# Substitutions in a nanobody designed against an OsmC family protein

The target is an OsmC family protein from Flavobacteriales.

Target sequence: MKVELTRTDHLFQFDVTSENHSVKVTANPAMSAPDAVGFRPMELLLSSLASCLSIDVLNILYKQRQKVESFAVKVEGTRSDQIPSVFTQIELQFELHGEIENAKIQRAIDLGLERYCSVYHSLSPSIRVECSYSLNA

Starting nanobody (VHH), numbered sequentially along the chain: QVQLVETGGGLVQAGGSLRLSCATSGFIGRHNVRGWYRQAPGKERELVASIGSSGWRSYADSVKGRFTISRDNAKNTISLEMNSLKPDDTAVYYCNIDDLEKDDGTNWGQGTQVTVSS

All structures and binding outcomes described here are computed predictions rather than measurements.

## Design 1: S50A, G52M

Benchmarked against the starting baseline, the S50A/G52M variant ranks far lower for predicted binding. In the baseline's CDR2, S50 hydrogen-bonds to target D110, and G52 grazes target E114. Alanine lacks the hydroxyl for that bond, and methionine may crowd a site that suits glycine. Both explanations are inferences, because the variant cannot be placed reliably on the target.

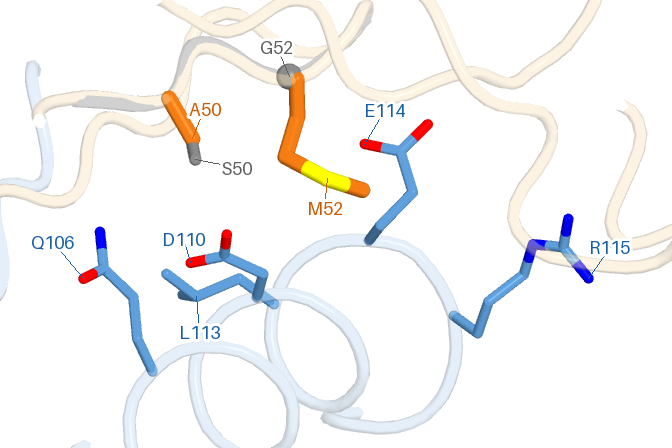
S50A and G52M overlaid on the baseline pose near target D110 and E114, with old side chains gray, new ones orange and target residues blue. Dashes in these pictures mark polar contacts in a single prediction; the text goes by what most predictions agree on, which may be fewer bonds.

## Design 2: N32T, W56D, L100S

Should N32T, W56D and L100S be made, recognition of the target is predicted to deteriorate sharply. Binder N32 in CDR1 makes little contact, but W56 in CDR2 rests against target D110, L113, E114 and Y120, and L100 in CDR3 against target D110, L111 and E114. No dependable complex emerges, plausibly because two large nonpolar side chains disappear and a negative charge arrives beside two target acids.

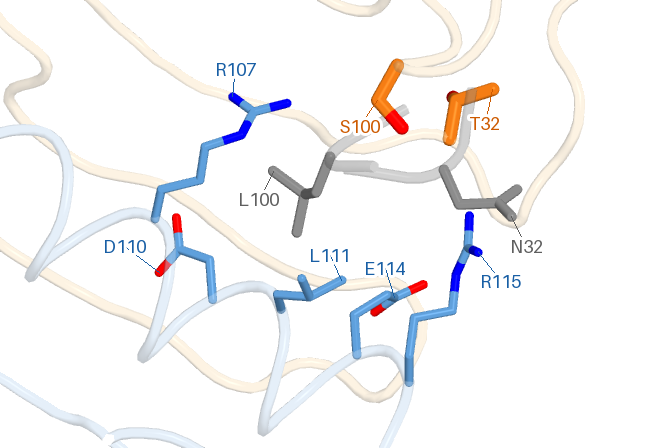
L100S and N32T overlaid on the baseline pose, with target R107, D110, L111 and E114.

## Design 3: D99Q, D103N

Combining D99Q with D103N yields a binder expected to grip the target far less firmly than the baseline. In CDR3, D99 forms a salt bridge with target R115, and D103 with target R107. Amides can hydrogen-bond but carry no charge, so reduced attraction to these arginines may be responsible, although the variant's own contacts are uncertain.

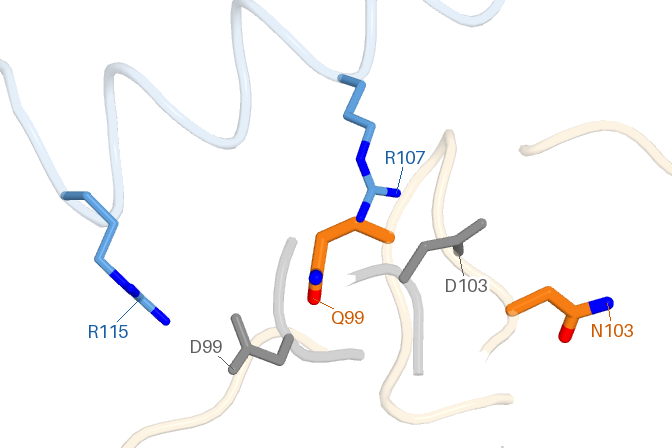
D99Q and D103N overlaid on the baseline pose, with target R107 and R115.

## Design 4: V33T, R57W, E101I

Once V33T, R57W and E101I are introduced, the nanobody becomes a much weaker binder in the prediction. In the baseline, V33 in CDR1 touches target E114, R57 in CDR2 pairs its backbone with target V129 and C131, and E101 in CDR3 forms a salt bridge with target R115. The variant has no well-defined placement, and the effects of added polarity, added bulk and lost charge cannot be separated.

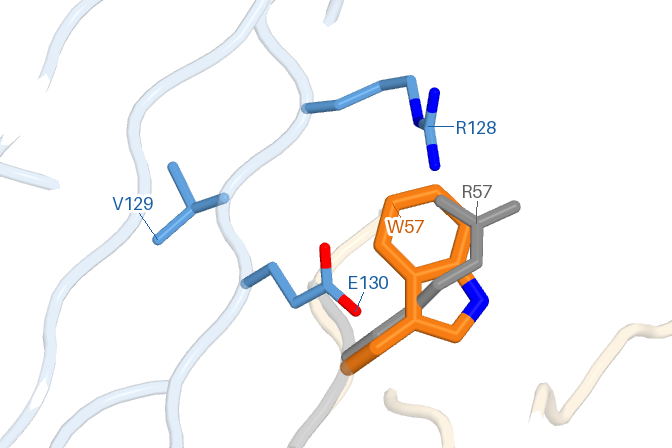
R57W beside target R128, V129 and E130.

## Design 5: E101Y, K102E

The E101Y/K102E form of the binder is predicted to grip the target far less tightly. Tyrosine removes the CDR3 charge that pairs with target R115, while the new glutamate replaces a lysine that only brushes target R107. Moving the acid along by one residue apparently fails to compensate, though the modelled complex is too uncertain to show why.

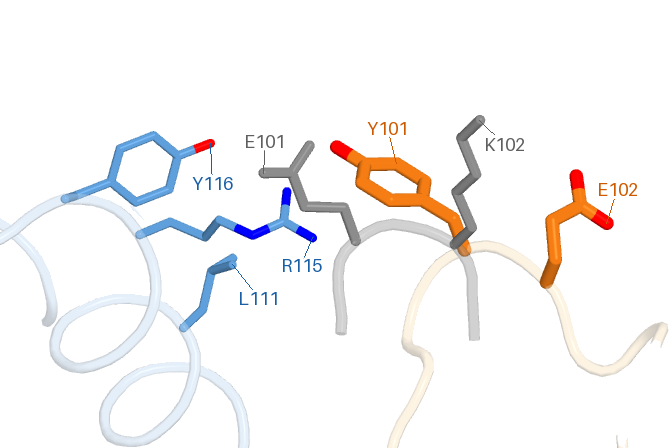
E101Y and K102E overlaid on the baseline pose, with target L111, R115 and Y116.

## Design 6: V33Y, W56I

Against the baseline, the V33Y/W56I variant ranks far lower for computed binding. Both original residues contact target E114, and binder W56 also hydrogen-bonds to it. The new contacts are unresolved. Isoleucine is hydrophobic but lacks a broad ring to lay against the target helix, and tyrosine may be too large for binder position 33.

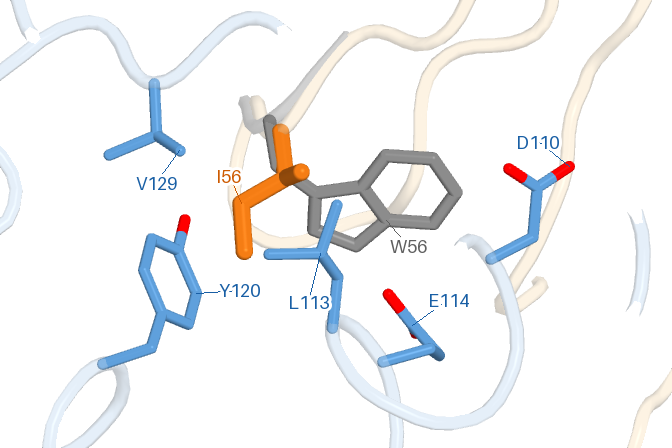
W56I overlaid on the baseline pose, with target D110, L113, E114 and Y120.

## Design 7: S53W, W56F

Should S53W and W56F be made, recognition is expected to deteriorate greatly. Binder S53 in CDR2 hydrogen-bonds to target E114 through both backbone and side chain, and binder W56 bonds to the same glutamate. The variant finds no convincing orientation. Tryptophan may overfill the serine site, while phenylalanine keeps a ring but loses a hydrogen-bond donor; this design does not distinguish the two effects.

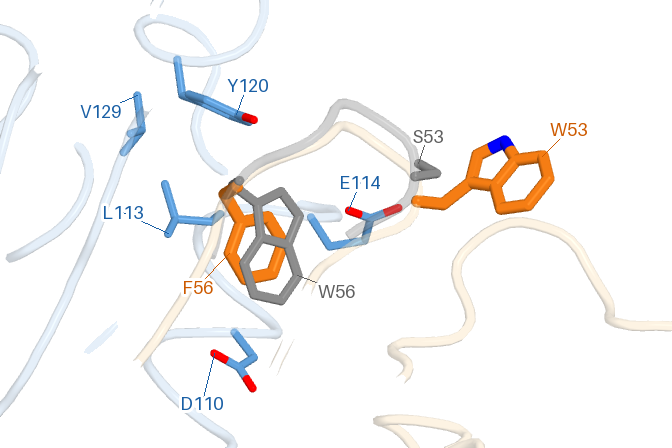
W56F and S53W with target D110, L113, E114 and Y120.

## Design 8: W56G, L100F

Pairing W56G with L100F yields a binder modelled to hold the target far less firmly than the baseline. Glycine removes the whole side chain that covers target L113 and Y120, and phenylalanine may fit less well than leucine beside target L111. Without a trustworthy complex, neither explanation can be confirmed.

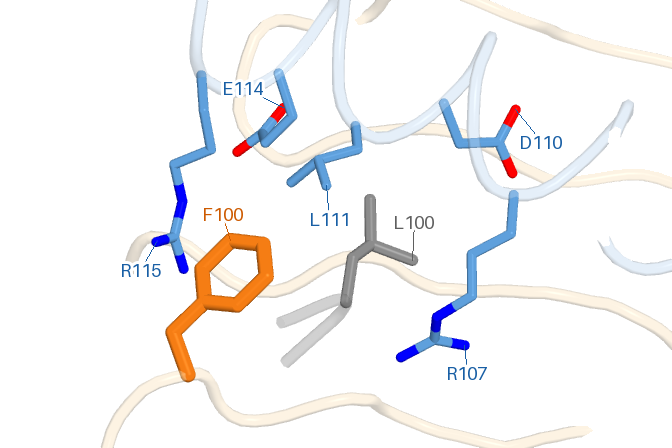
L100F overlaid on the baseline pose, with target R107, D110, L111 and E114.

## Design 9: E101R, D103P

Once E101R and D103P are introduced, predicted binding becomes far weaker. The original CDR3 acids form salt bridges with target R115 and R107, respectively. The new arginine could repel target R115, and proline both removes a charge and constrains the loop. The resulting binding geometry is undetermined.

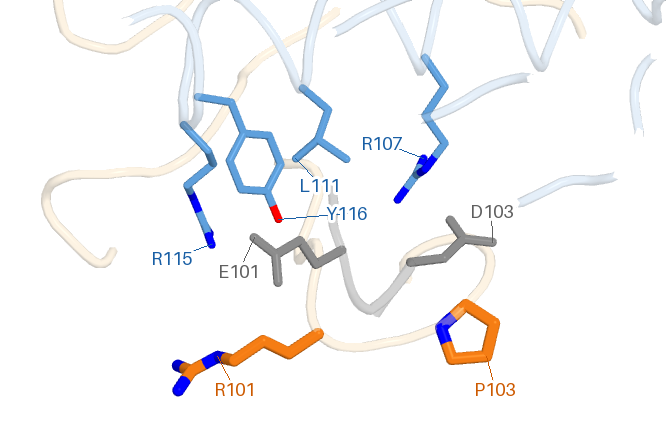
E101R and D103P overlaid on the baseline pose, with target R107 and R115.

## Design 10: R57K, L100Q

The R57K/L100Q form is expected to grip the target much less tightly, so the starting sequence remains the baseline. Lysine preserves the charge of binder R57 and could in principle preserve its backbone pairing. Glutamine puts a polar amide where binder L100 meets target L111, which seems the more disruptive change, but it is not tested alone and no reliable complex is obtained.

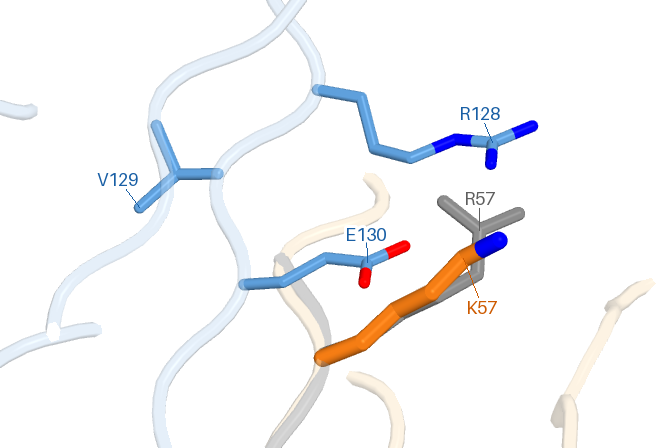
R57K overlaid on the baseline pose, with target R128, V129 and E130.

## Design 11: S58L, D103E

Benchmarked against the baseline, the S58L/D103E variant ranks higher for predicted binding, and both substitutions are carried forward. In CDR2, S58 hydrogen-bonds to target D110 and touches target C131. Leucine gives up that bond but lies against target Q106, I109, C131 and S132, spanning helix and strand.

Binder E103 makes no lasting contact, so this position's salt bridge with target R107 is lost, as is framework packing against target S132, Y133 and S134. The broader packing of leucine probably outweighs these losses, although the substitutions are not separated.

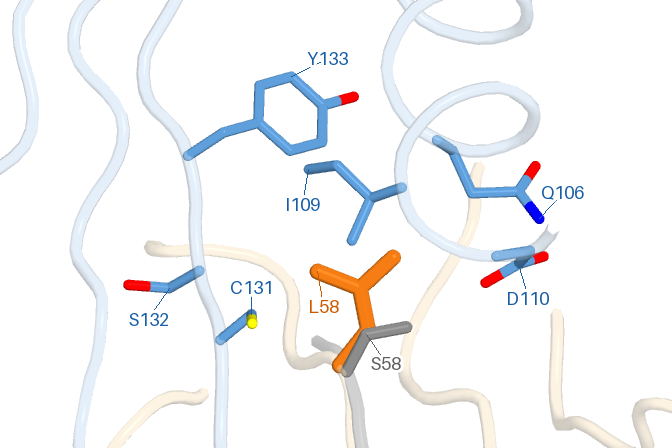
S58L with target Q106, I109, D110, C131 and S132.

## Design 12: W56F, Y59F

Should W56F and Y59F be made, recognition is predicted to improve, and both join the baseline. Binder F56 retains the packing partners of tryptophan, additionally reaches target V129, and exchanges the hydrogen bond to target E114 for a backbone bond to target Y120. Binder F59, also in CDR2, keeps the contact with target E130 and the backbone pairing with target C131.

Nearby, binder S54 gains hydrogen bonds to target E114, while binder S50 loses its bond to target D110. The result suggests that S53W is the liability in design 7, though the backgrounds differ.

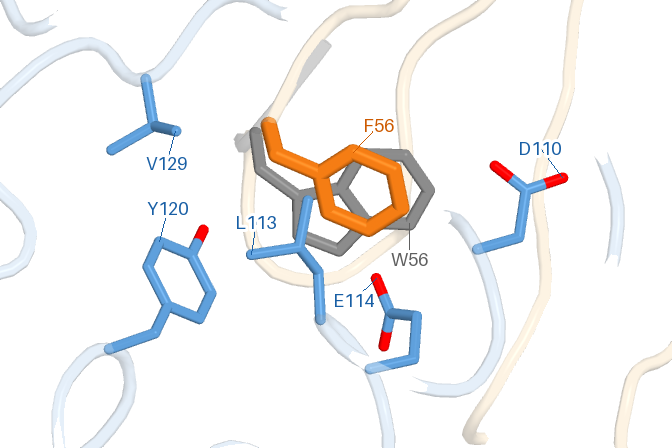
W56F with target D110, L113, E114, Y120 and V129.

## Design 13: F56V, F59L, D99E

Together, F56V, F59L and D99E yield a binder predicted to grip far less firmly than the baseline, which is retained. Binder D99 now only skims target R107, so the loss of two aromatic rings is the likelier cause. Valine in particular seems too small to cover the target surface from D110 to V129, but the variant's placement is too doubtful to check this.

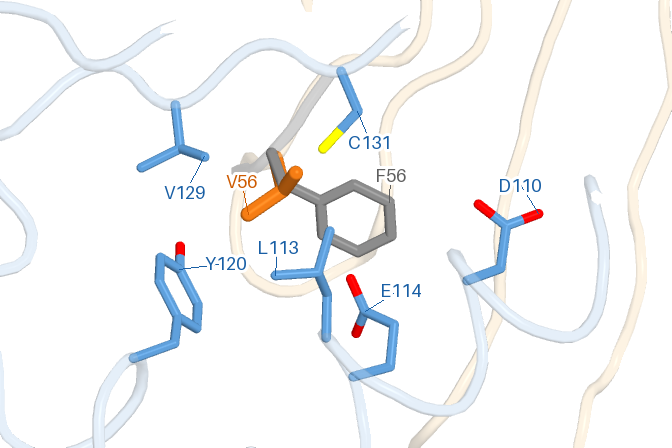
F56V with target D110, L113, Y120 and V129.

## Design 14: R57D, L58R

Once R57D and L58R are introduced, the nanobody is expected to become a far weaker binder, and neither is kept. Binder D57 replaces a like-charge approach to target R128 with a salt bridge, and binder R58 forms another with target D110. However, position 57 loses its backbone pairing with target C131, position 58 no longer touches target C131 or S132, and framework Y37 and L47 release target Q106. Strand pairing and close packing appear to matter more here than complementary charges.

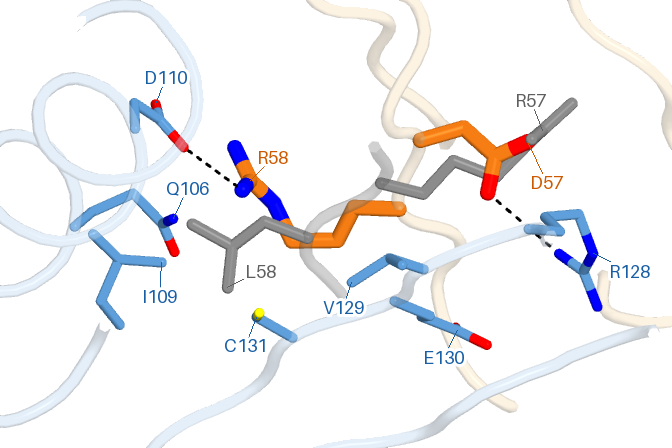
R57D and L58R with target Q106, D110, R128 and C131.

## Design 15: S54R, R57H, F59P

The S54R/R57H/F59P form is computed to grip the target far less tightly, leaving the baseline unchanged. Binder R54 reaches target H121 and the backbone of L123, but forfeits the serine's hydrogen bonds to target E114 and Y120. Binder H57 preserves its backbone pairing, whereas P59, which has no amide hydrogen, loses the bond to target C131. The losses at either 54 or 59 could account for the decline.

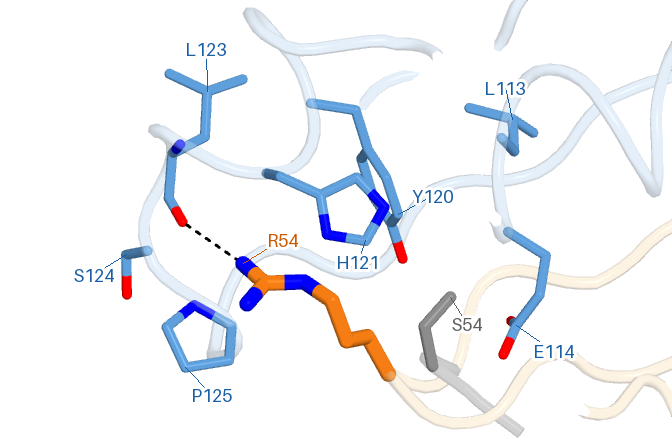
S54R with target E114, Y120, H121 and L123.

## Design 16: H31R, S53T, F56Y

Compared with the baseline, the H31R/S53T/F56Y variant ranks higher for predicted binding, and all three substitutions are kept. Binder Y56 preserves the ring's packing and adds a hydrogen bond to target D110, though its backbone bond to target Y120 is lost. In CDR1, R31 still touches target R115, despite their like charges, and now bonds to the backbone of target E114. Binder T53 keeps only its backbone bond to that glutamate. The new bonds plausibly explain the gain, but no single substitution can be credited.

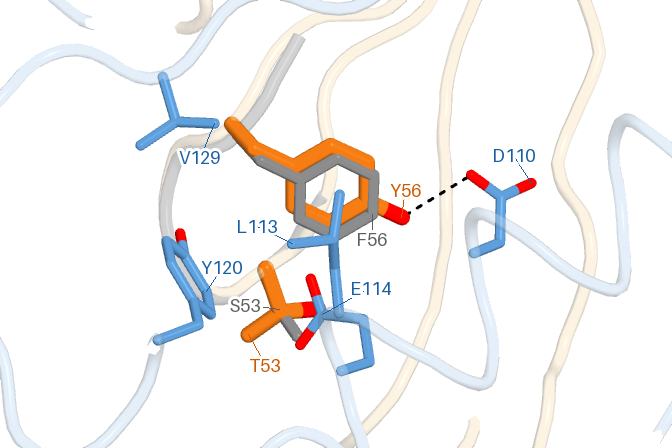
F56Y and S53T with target D110, L113, E114 and Y120.

## Final design and target preferences

Design 16 is the best overall and ranks far above the starting nanobody for predicted binding, with a confidently modelled interface. It carries H31R, S53T, W56Y, S58L, Y59F and D103E.

Final sequence: QVQLVETGGGLVQAGGSLRLSCATSGFIGRRNVRGWYRQAPGKERELVASIGTSGYRLFADSVKGRFTISRDNAKNTISLEMNSLKPDDTAVYYCNIDDLEKEDGTNWGQGTQVTVSS

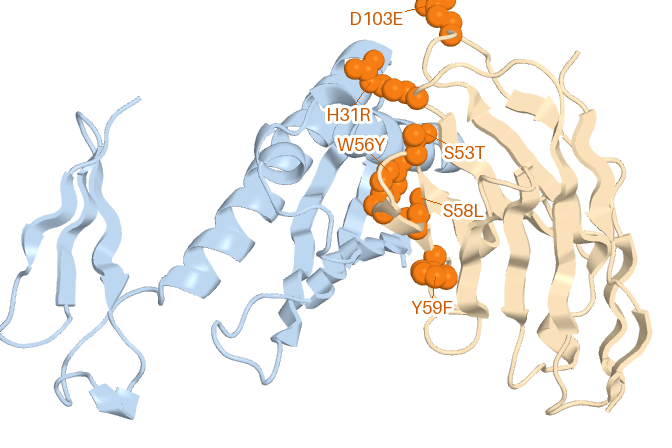
The final complex, with the target pale blue, the binder pale orange and side chains that differ from the start as orange spheres.

The predictions favor an interface centered on CDR2, although every preference is inferred from combined substitutions. Binder position 56 suits an aromatic ring against target L113, Y120 and V129, with tyrosine also bonding to target D110. Leucine at binder position 58 bridges the target's helix and strand, flanked by residues 57 and 59, whose backbones pair with target V129 and C131. Small hydroxyl-bearing residues at binder positions 53 and 54 suit the region around target E114 and Y120.

Outside CDR2, the favored binder has R31 against target E114, a nonpolar L100 against target L111, and D98 paired with target R107. Every design that replaces a CDR3 acid with a non-acidic residue fares much worse, yet the starting salt bridges from positions 99, 101 and 103 are absent from the final interface, so direct contacts explain this only partly.

The predictions disfavor designs with non-aromatic residues at binder position 56, polar residues at 100, bulky residues at 52 to 54 or proline at 59, and those that gain salt bridges at the expense of backbone pairing and packing along the target strand.